Substitutions in an antibody Fv against CsgE

The target is curli production assembly/transport component CsgE: MGKDFYDLYYYRYNDNKINARKIVTISEEFSFARNTKIIISIDNEVIYEFLAKPDEEFLKNVADESVYATYLYLKNLEKQSKYFTQY

The starting Fv, with its heavy (H:) and light (L:) chains each numbered sequentially: VH: QVQLPESGPRLVKPSETLSLTCSVSGEPISNIRNLWTWIRQHPGKGLEWIGNIFVGGDTLYSPSLKTRLTISIDTSKNQFYLRLNSATAADTAVYYCARRLLFFSSVSDSNNKREVWGQGTTVTVSS VL: DIVMTQSPLSLPVTPGEPASISCRSSQSSEKNIGSGLLDWYLQKPGQSPQLLIYLASIRASGVPDRFSGSGSGTYFTLKISRVEAEDVGVYYCMQMTFESSTFGQGTKVEIK

This is the structural model for those sequences.
Amino acid sequence: MGKDFYDLYYYRYNDNKINARKIVTISEEFSFARNTKIIISIDNEVIYEFLAKPDEEFLKNVADESVYATYLYLKNLEKQSKYFTQY
Amino acid sequence: QVQLPESGPRLVKPSETLSLTCSVSGEPISNIRNLWTWIRQHPGKGLEWIGNIFVGGDTLYSPSLKTRLTISIDTSKNQFYLRLNSATAADTAVYYCARRLLFFSSVSDSNNKREVWGQGTTVTVSS
Amino acid sequence: DIVMTQSPLSLPVTPGEPASISCRSSQSSEKNIGSGLLDWYLQKPGQSPQLLIYLASIRASGVPDRFSGSGSGTYFTLKISRVEAEDVGVYYCMQMTFESSTFGQGTKVEIK
Repeated sequence: MGKDFYDLYYYRYNDNKINARKIVTISEEFSFARNTKIIISIDNEVIYEFLAKPDEEFLKNVADESVYATYLYLKNLEKQSKYFTQY
Repeated sequence: QVQLPESGPRLVKPSETLSLTCSVSGEPISNIRNLWTWIRQHPGKGLEWIGNIFVGGDTLYSPSLKTRLTISIDTSKNQFYLRLNSATAADTAVYYCARRLLFFSSVSDSNNKREVWGQGTTVTVSS
Repeated sequence: DIVMTQSPLSLPVTPGEPASISCRSSQSSEKNIGSGLLDWYLQKPGQSPQLLIYLASIRASGVPDRFSGSGSGTYFTLKISRVEAEDVGVYYCMQMTFESSTFGQGTKVEIK
């Protein structure tokens, strides 16, 4: 399930040509209730997380949103860097 | 609780600028997880997306309104704005502001909804 | 530009019967922009719109489980397993992309 999401995410990530010098980490947390949480991080900052379902439509849709969230996060980092240097 | 009251003139003359304010309370407008949106609904018609603003990025505008439209944000006042130039009777509508939370985190889960809408404000463009 | 096409535009229903509304995006299914950011809204008579379903299939807080959503890419469906009188109103889909957001035309659901 985590491997299936990884493939869906990076296909969309690369297809959108998101070219960041940041390493994106996708990790899993397993619970005693058999729930799997998938966590996406940049620079040890969690930028997206969700409870996984064995449902291909769900995973595709979440991959779309998480890549969008990644894009917005990277845009924000770029904007903050400009403001910092101008000060 | 997050609230988004819309405000501004209820009557606008043709050719003048339609200006609305969305006042955000209950959270900082500068939260980078939030997408700030304007929507309108013409009398007896469906919903029309006007545009979005994201504090960490650029604005997005509806193609049909783009040439007349400005959306802006003032983080010090915790407000965002709609400005639509050269108003016509076709701009008569109920205007809503809304906030979409892009994802949940443990910090925001206890007090956040995915989406919050204002109550809407009616603007009439008439002589 | 994305066009969201809903079907049907008018849906008279009998309480207790199922109902189904579809939404088609003009965006290509191979596009890498936000096709899964599909929401469903209900606007009850005299009220502001309320979110029912997000990410095509997730019910918003407080939404009864008789509402379900499905789909990905360019074709999405909202289903009501057993329509109740309180479910009347206009239903909208909306797709958000990197470039824009677009509402469908709406589907008016009414008791008949």

Every structure and outcome described here comes from computation, and none from measurement.

1. The substitution H:V55P, in CDR-H2, leaves predicted binding about the same. Neither valine nor proline makes lasting contact with the target here, which may explain why the more rigid residue is tolerated. Elsewhere, H:Phe103 loses touch with target Ile47. The starting design remains the baseline, the best design so far, against which the next step is judged.

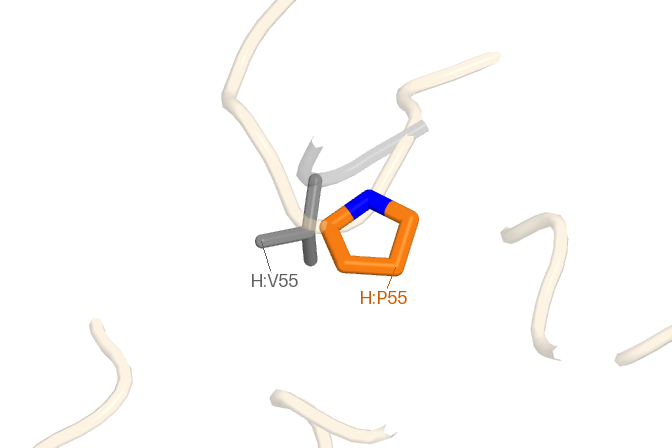
H:V55P, with the old side chain in gray and the new in orange; target residues, otherwise blue, are too distant to be drawn. Only one of the repeated predictions is pictured each time, with dashes for its possible hydrogen bonds; the discussion ignores those that don't recur across predictions.

2. With H:R100I, in CDR-H3, the design is about as likely to bind as the baseline, by the model. The arginine forms a salt bridge with target Glu65, whereas isoleucine finds no regular partner. L:Ser35 also loses its hydrogen bond to target Asp64, but H:Arg33 gains bonds to target Glu45 and the Val46 backbone, and L:Ile33 meets target Tyr11. These gains, and the surviving bridge from H:Arg114 to target Glu65, may offset the losses. The substitution is not kept.

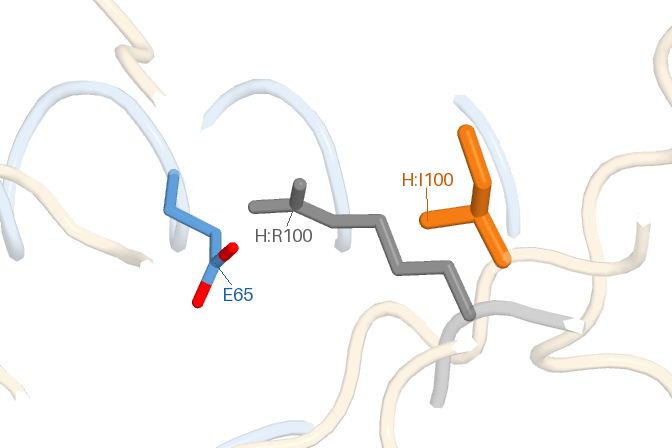
H:R100I beside target Glu65.

3. H:F104H, also in CDR-H3, gives a better predicted binder. The phenylalanine only grazes target Glu49, while histidine settles against Tyr48 and Phe50 on the same target strand. Its smaller, more polar ring plausibly fits more easily beside these aromatic side chains. In addition, H:Phe103 reaches target Val46, L:Ile33 meets target Tyr11, and the L:Gly34 backbone replaces L:Ser35 as a hydrogen-bond partner of target Asp64. This design becomes the baseline.

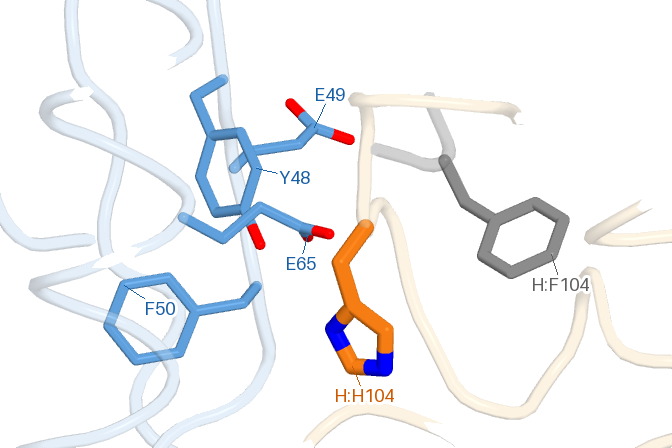
H:F104H with target Tyr48, Glu49, Phe50 and Glu65, the old binder superimposed on the new pose.

4. Predicted binding is essentially unchanged by H:L60Q, in CDR-H2. The leucine has no consistent contact with the target, and glutamine adds a hydrogen bond to target Tyr68. Such a bond may bring little net gain because both partners must give up bonds to water to form it. The baseline keeps its leucine.

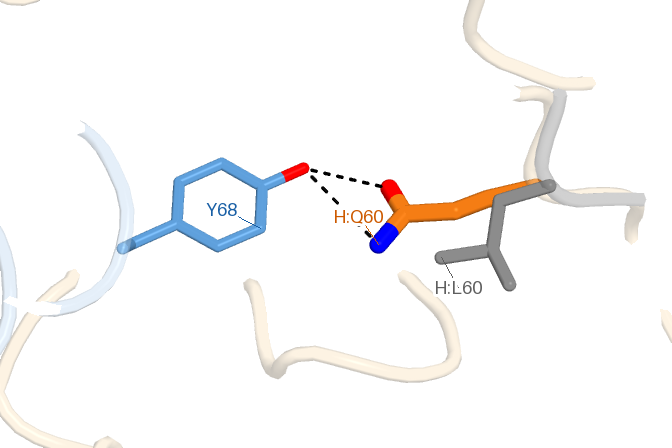
H:L60Q beside target Tyr68.

5. The design carrying L:G36A, in CDR-L1, is predicted to bind worse. Alanine preserves the backbone hydrogen bond that glycine makes to target Asp64 and also presses against target Asn61 and Asp64. Meanwhile, L:Ile33 shifts from target Tyr11 to Asn16, and H:Asp58 rests against target Lys75. The added contacts do not themselves explain the decline; perhaps the methyl group crowds a close approach to the helix, or the loop needs glycine's backbone freedom. Glycine stays.

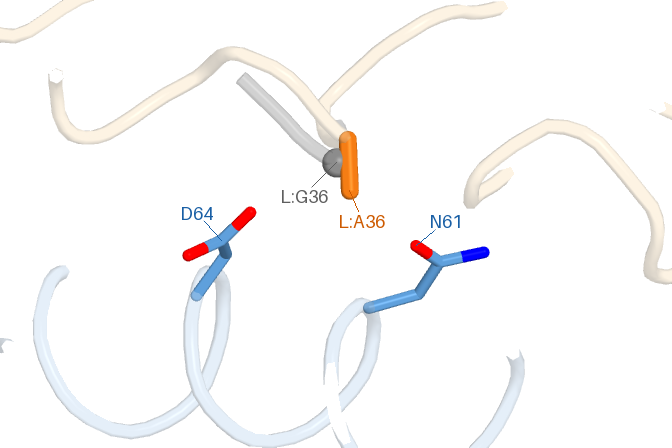
L:G36A with target Asn61 and Asp64.

6. L:A56F, in CDR-L2, makes a poorer predicted binder. Phenylalanine lies against target Asn61, which alanine scarcely reaches. However, the backbones of L:Gly34 and L:Gly36 lose their hydrogen bonds to target Asp64, and framework residue L:Gly71 loses its bond to target Glu57. A likely reading is that the bulky ring displaces the neighboring light-chain loops from the helix. The substitution is dropped.

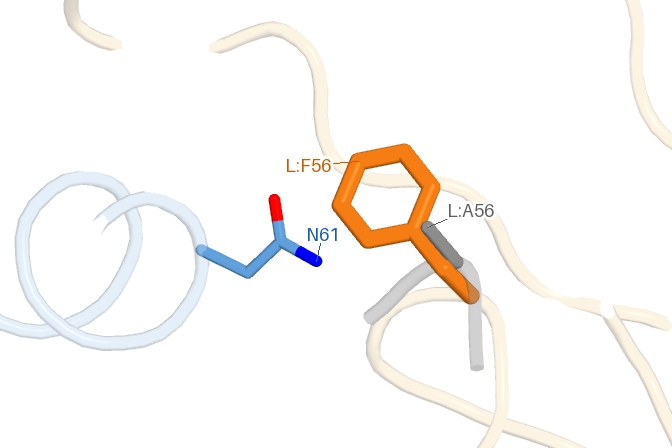
L:A56F beside target Asn61.

7. After H:F103T, in CDR-H3, the design is predicted to bind about as well as the baseline. Phenylalanine covers the target strand from Val46 to Glu49, while threonine merely brushes target Tyr48 and Glu65. The only gain elsewhere is closer contact between H:Asp58 and target Lys75, and the contacts do not explain why losing the ring costs so little. The baseline is unchanged.

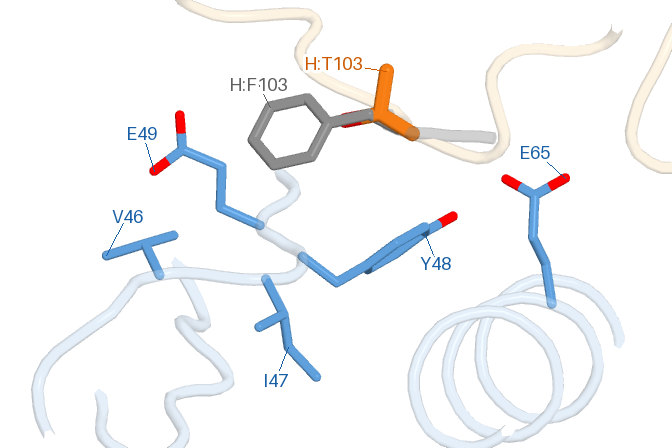
H:F103T with target Val46, Ile47, Tyr48, Glu49 and Glu65.

8. H:G56W, in CDR-H2, yields an equivalent predicted binder. Glycine sits at the edge of contact with target Asn76 and Lys79, whereas tryptophan spreads over these and target Leu72 and Lys75. H:Asp58 also gains a salt bridge to target Lys79. Against this, H:Phe103 leaves target Val46, L:Ile33 leaves target Tyr11, and L:Gly34 loses its bond to target Asp64. Gains at one end of the helix appear to be cancelled by losses elsewhere, and tryptophan is not carried forward.

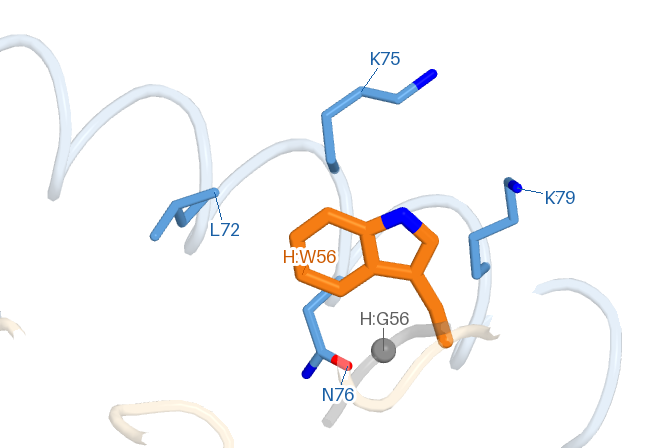
H:G56W with target Leu72, Lys75, Asn76 and Lys79.

9. By the model, H:F103Y makes binding neither more nor less likely. Tyrosine keeps this CDR-H3 position against target Tyr48 and Glu49 and adds a hydrogen bond to the latter, but gives up target Val46 and Ile47. Together with the threonine result, this suggests that the exact coverage of the strand from this position matters little. Phenylalanine remains in the baseline.

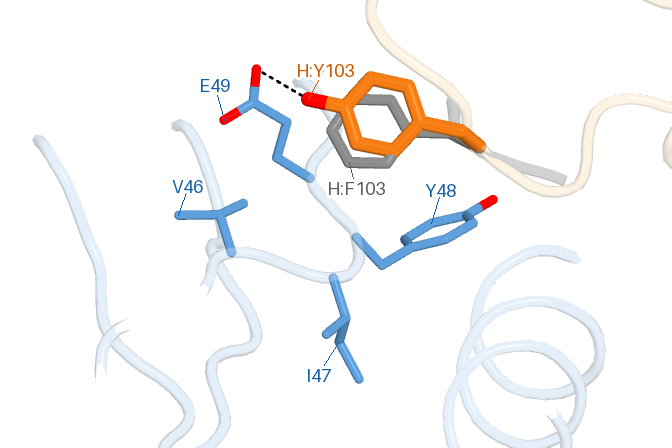
H:F103Y with target Val46, Ile47, Tyr48 and Glu49.

10. With L:A56V, in CDR-L2, the design is predicted to bind better. Valine turns alanine's glancing contact with target Asn61 into a close one and, unlike phenylalanine, leaves the CDR-L1 backbone bonds to target Asp64 intact. A compact, branched side chain seems to fill the space without crowding it. H:Phe54 now reaches target Tyr73, H:His104 reaches target Phe58, and L:Leu55 reaches target Val62, although L:Gly71 loses its backbone bonds to target Glu57 and Asn61. The substitution joins H:F104H in the baseline.

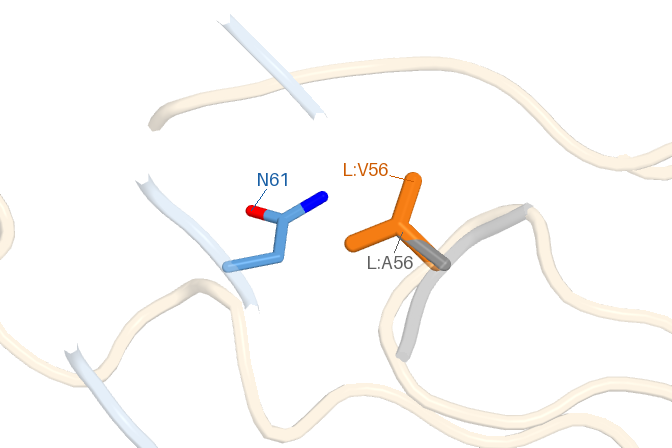
L:A56V beside target Asn61.

11. H:L101N, in CDR-H3, makes no appreciable difference to predicted binding. Leucine only skims target Glu65, and asparagine has no persistent partner, so the position probably contributes little directly. H:Ile32 gains contact and a backbone hydrogen bond with target Asn76, and H:Leu35 meets target Tyr68, while H:Phe54 parts from target Tyr73 and H:His104 from target Phe58. The baseline stands.

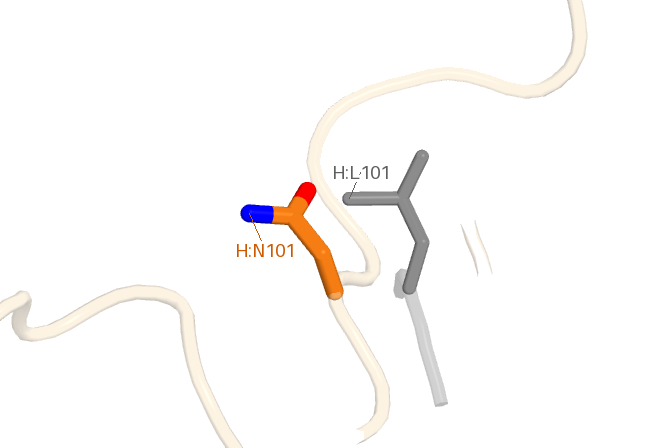
H:L101N, with no target residue near enough to be drawn.

12. The model finds the design with L:L55S, in CDR-L2, less likely to bind. Leucine lies across target Asn61, Val62 and Glu65 and bonds to Asn61 through its own backbone. Serine forms hydrogen bonds to the target's Asn61 backbone and to Glu65, but fits closely only against Glu65. H:Phe103 also loses target Tyr48 and Glu49, and H:Phe54 loses target Tyr73, while H:Ile32 gains target Asn76 and H:Leu102 gains target Leu72. The new polar bonds apparently cannot replace leucine's broad nonpolar surface, and leucine is retained.

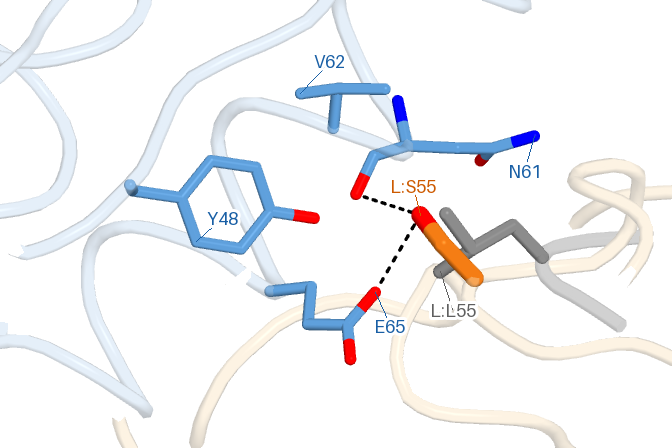
L:L55S with target Tyr48, Asn61, Val62 and Glu65.

13. L:V56N, in CDR-L2, is a poorer predicted binder than the baseline. Asparagine makes only marginal contact with target Asn61, where valine sits snugly. In CDR-H3, H:Phe103 loses target Val46 and Ile47, and H:His104 loses target Tyr48. Since asparagine and valine are similar in size, shape and nonpolar character probably matter here as well as bulk. Valine stays.

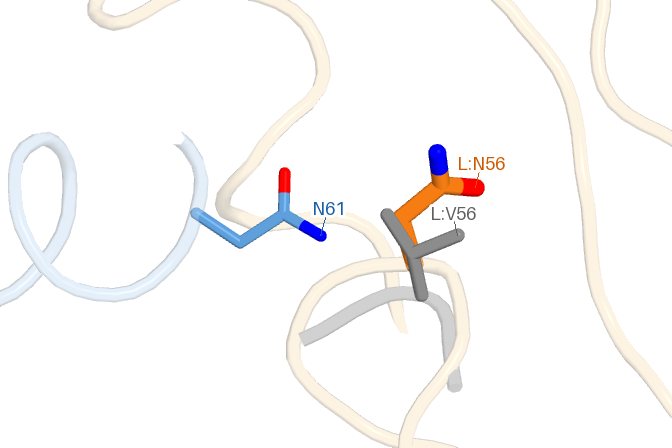
L:V56N beside target Asn61.

14. Carrying L:G34R, in CDR-L1, the design is predicted to bind worse. Glycine's backbone hydrogen bond to target Asp64 disappears, and arginine only grazes target Asn16 and Asp64, forming no salt bridge despite its complementary charge. H:His104 also loses target Phe58. The long side chain may prevent the loop from presenting its backbone to the helix. The substitution is set aside.

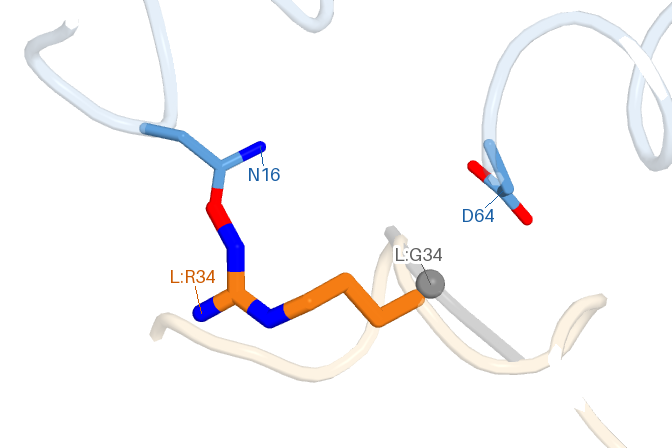
L:G34R with target Asn16 and Asp64.

15. H:L102R, in CDR-H3, leaves the design about level with the baseline as a predicted binder. Arginine keeps leucine's contact with target Tyr68, extends to target Leu72 and forms a salt bridge with target Glu65. The H:Ile32 backbone bonds to target Asn76 and H:Phe54 trades target Tyr73 for Tyr71 and Lys75, but H:His104 loses target Phe58 and L:Ile33 loses target Arg12. With H:Arg114 already paired to target Glu65, further positive charge may add little. The baseline keeps leucine.

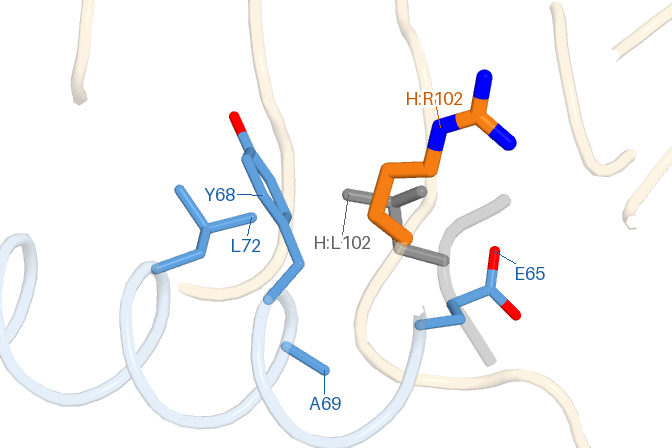
H:L102R with target Glu65, Tyr68, Ala69 and Leu72.

The best design carries H:F104H and L:A56V, has a confidently modelled interface, and is predicted to bind far better than the starting Fv: VH: QVQLPESGPRLVKPSETLSLTCSVSGEPISNIRNLWTWIRQHPGKGLEWIGNIFVGGDTLYSPSLKTRLTISIDTSKNQFYLRLNSATAADTAVYYCARRLLFHSSVSDSNNKREVWGQGTTVTVSS VL: DIVMTQSPLSLPVTPGEPASISCRSSQSSEKNIGSGLLDWYLQKPGQSPQLLIYLVSIRASGVPDRFSGSGSGTYFTLKISRVEAEDVGVYYCMQMTFESSTFGQGTKVEIK

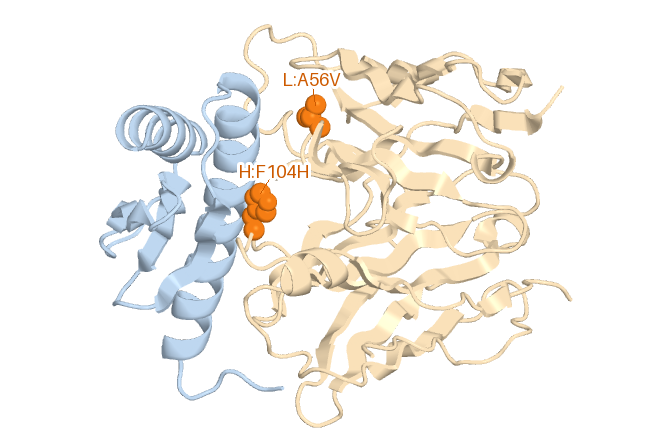
The final complex, with the target in pale blue, the binder in pale orange and the side chains that differ from the start as orange spheres.

The predictions favor a binder that fits closely against both the CsgE helix running from Glu57 toward Lys79 and the strand from Glu45 to Leu51. Around target Asn61, they favor nonpolar side chains of moderate size: leucine over serine at L:55, and valine over alanine, phenylalanine or asparagine at L:56. At target Asp64, they favor backbone hydrogen bonds from L:Gly34 and L:Gly36. At H:104 they prefer histidine to phenylalanine, and in the best design it links target Tyr48 and Phe50 on the strand with Phe58 on the helix.

The modelled interface also surrounds target Tyr68 with H:Leu102, L:Leu37, L:Met96 and L:Phe98, and sets H:Ile32 and H:Phe54 against target Tyr73. Salt bridges join H:Arg33, H:Arg114 and H:Asp58 to target Glu45, Glu65 and Lys75, respectively. Of these binder positions only H:102 is varied, and it accepts arginine, so the needs of the others are inferred from contacts alone.

The changes to avoid, by the model, are enlarging the CDR-L1 glycines, placing a bulky or polar residue at L:56, and trading L:Leu55 for a small polar one. An extra hydrogen bond, salt bridge or large ring on the heavy chain brings no clear predicted gain at the positions tried.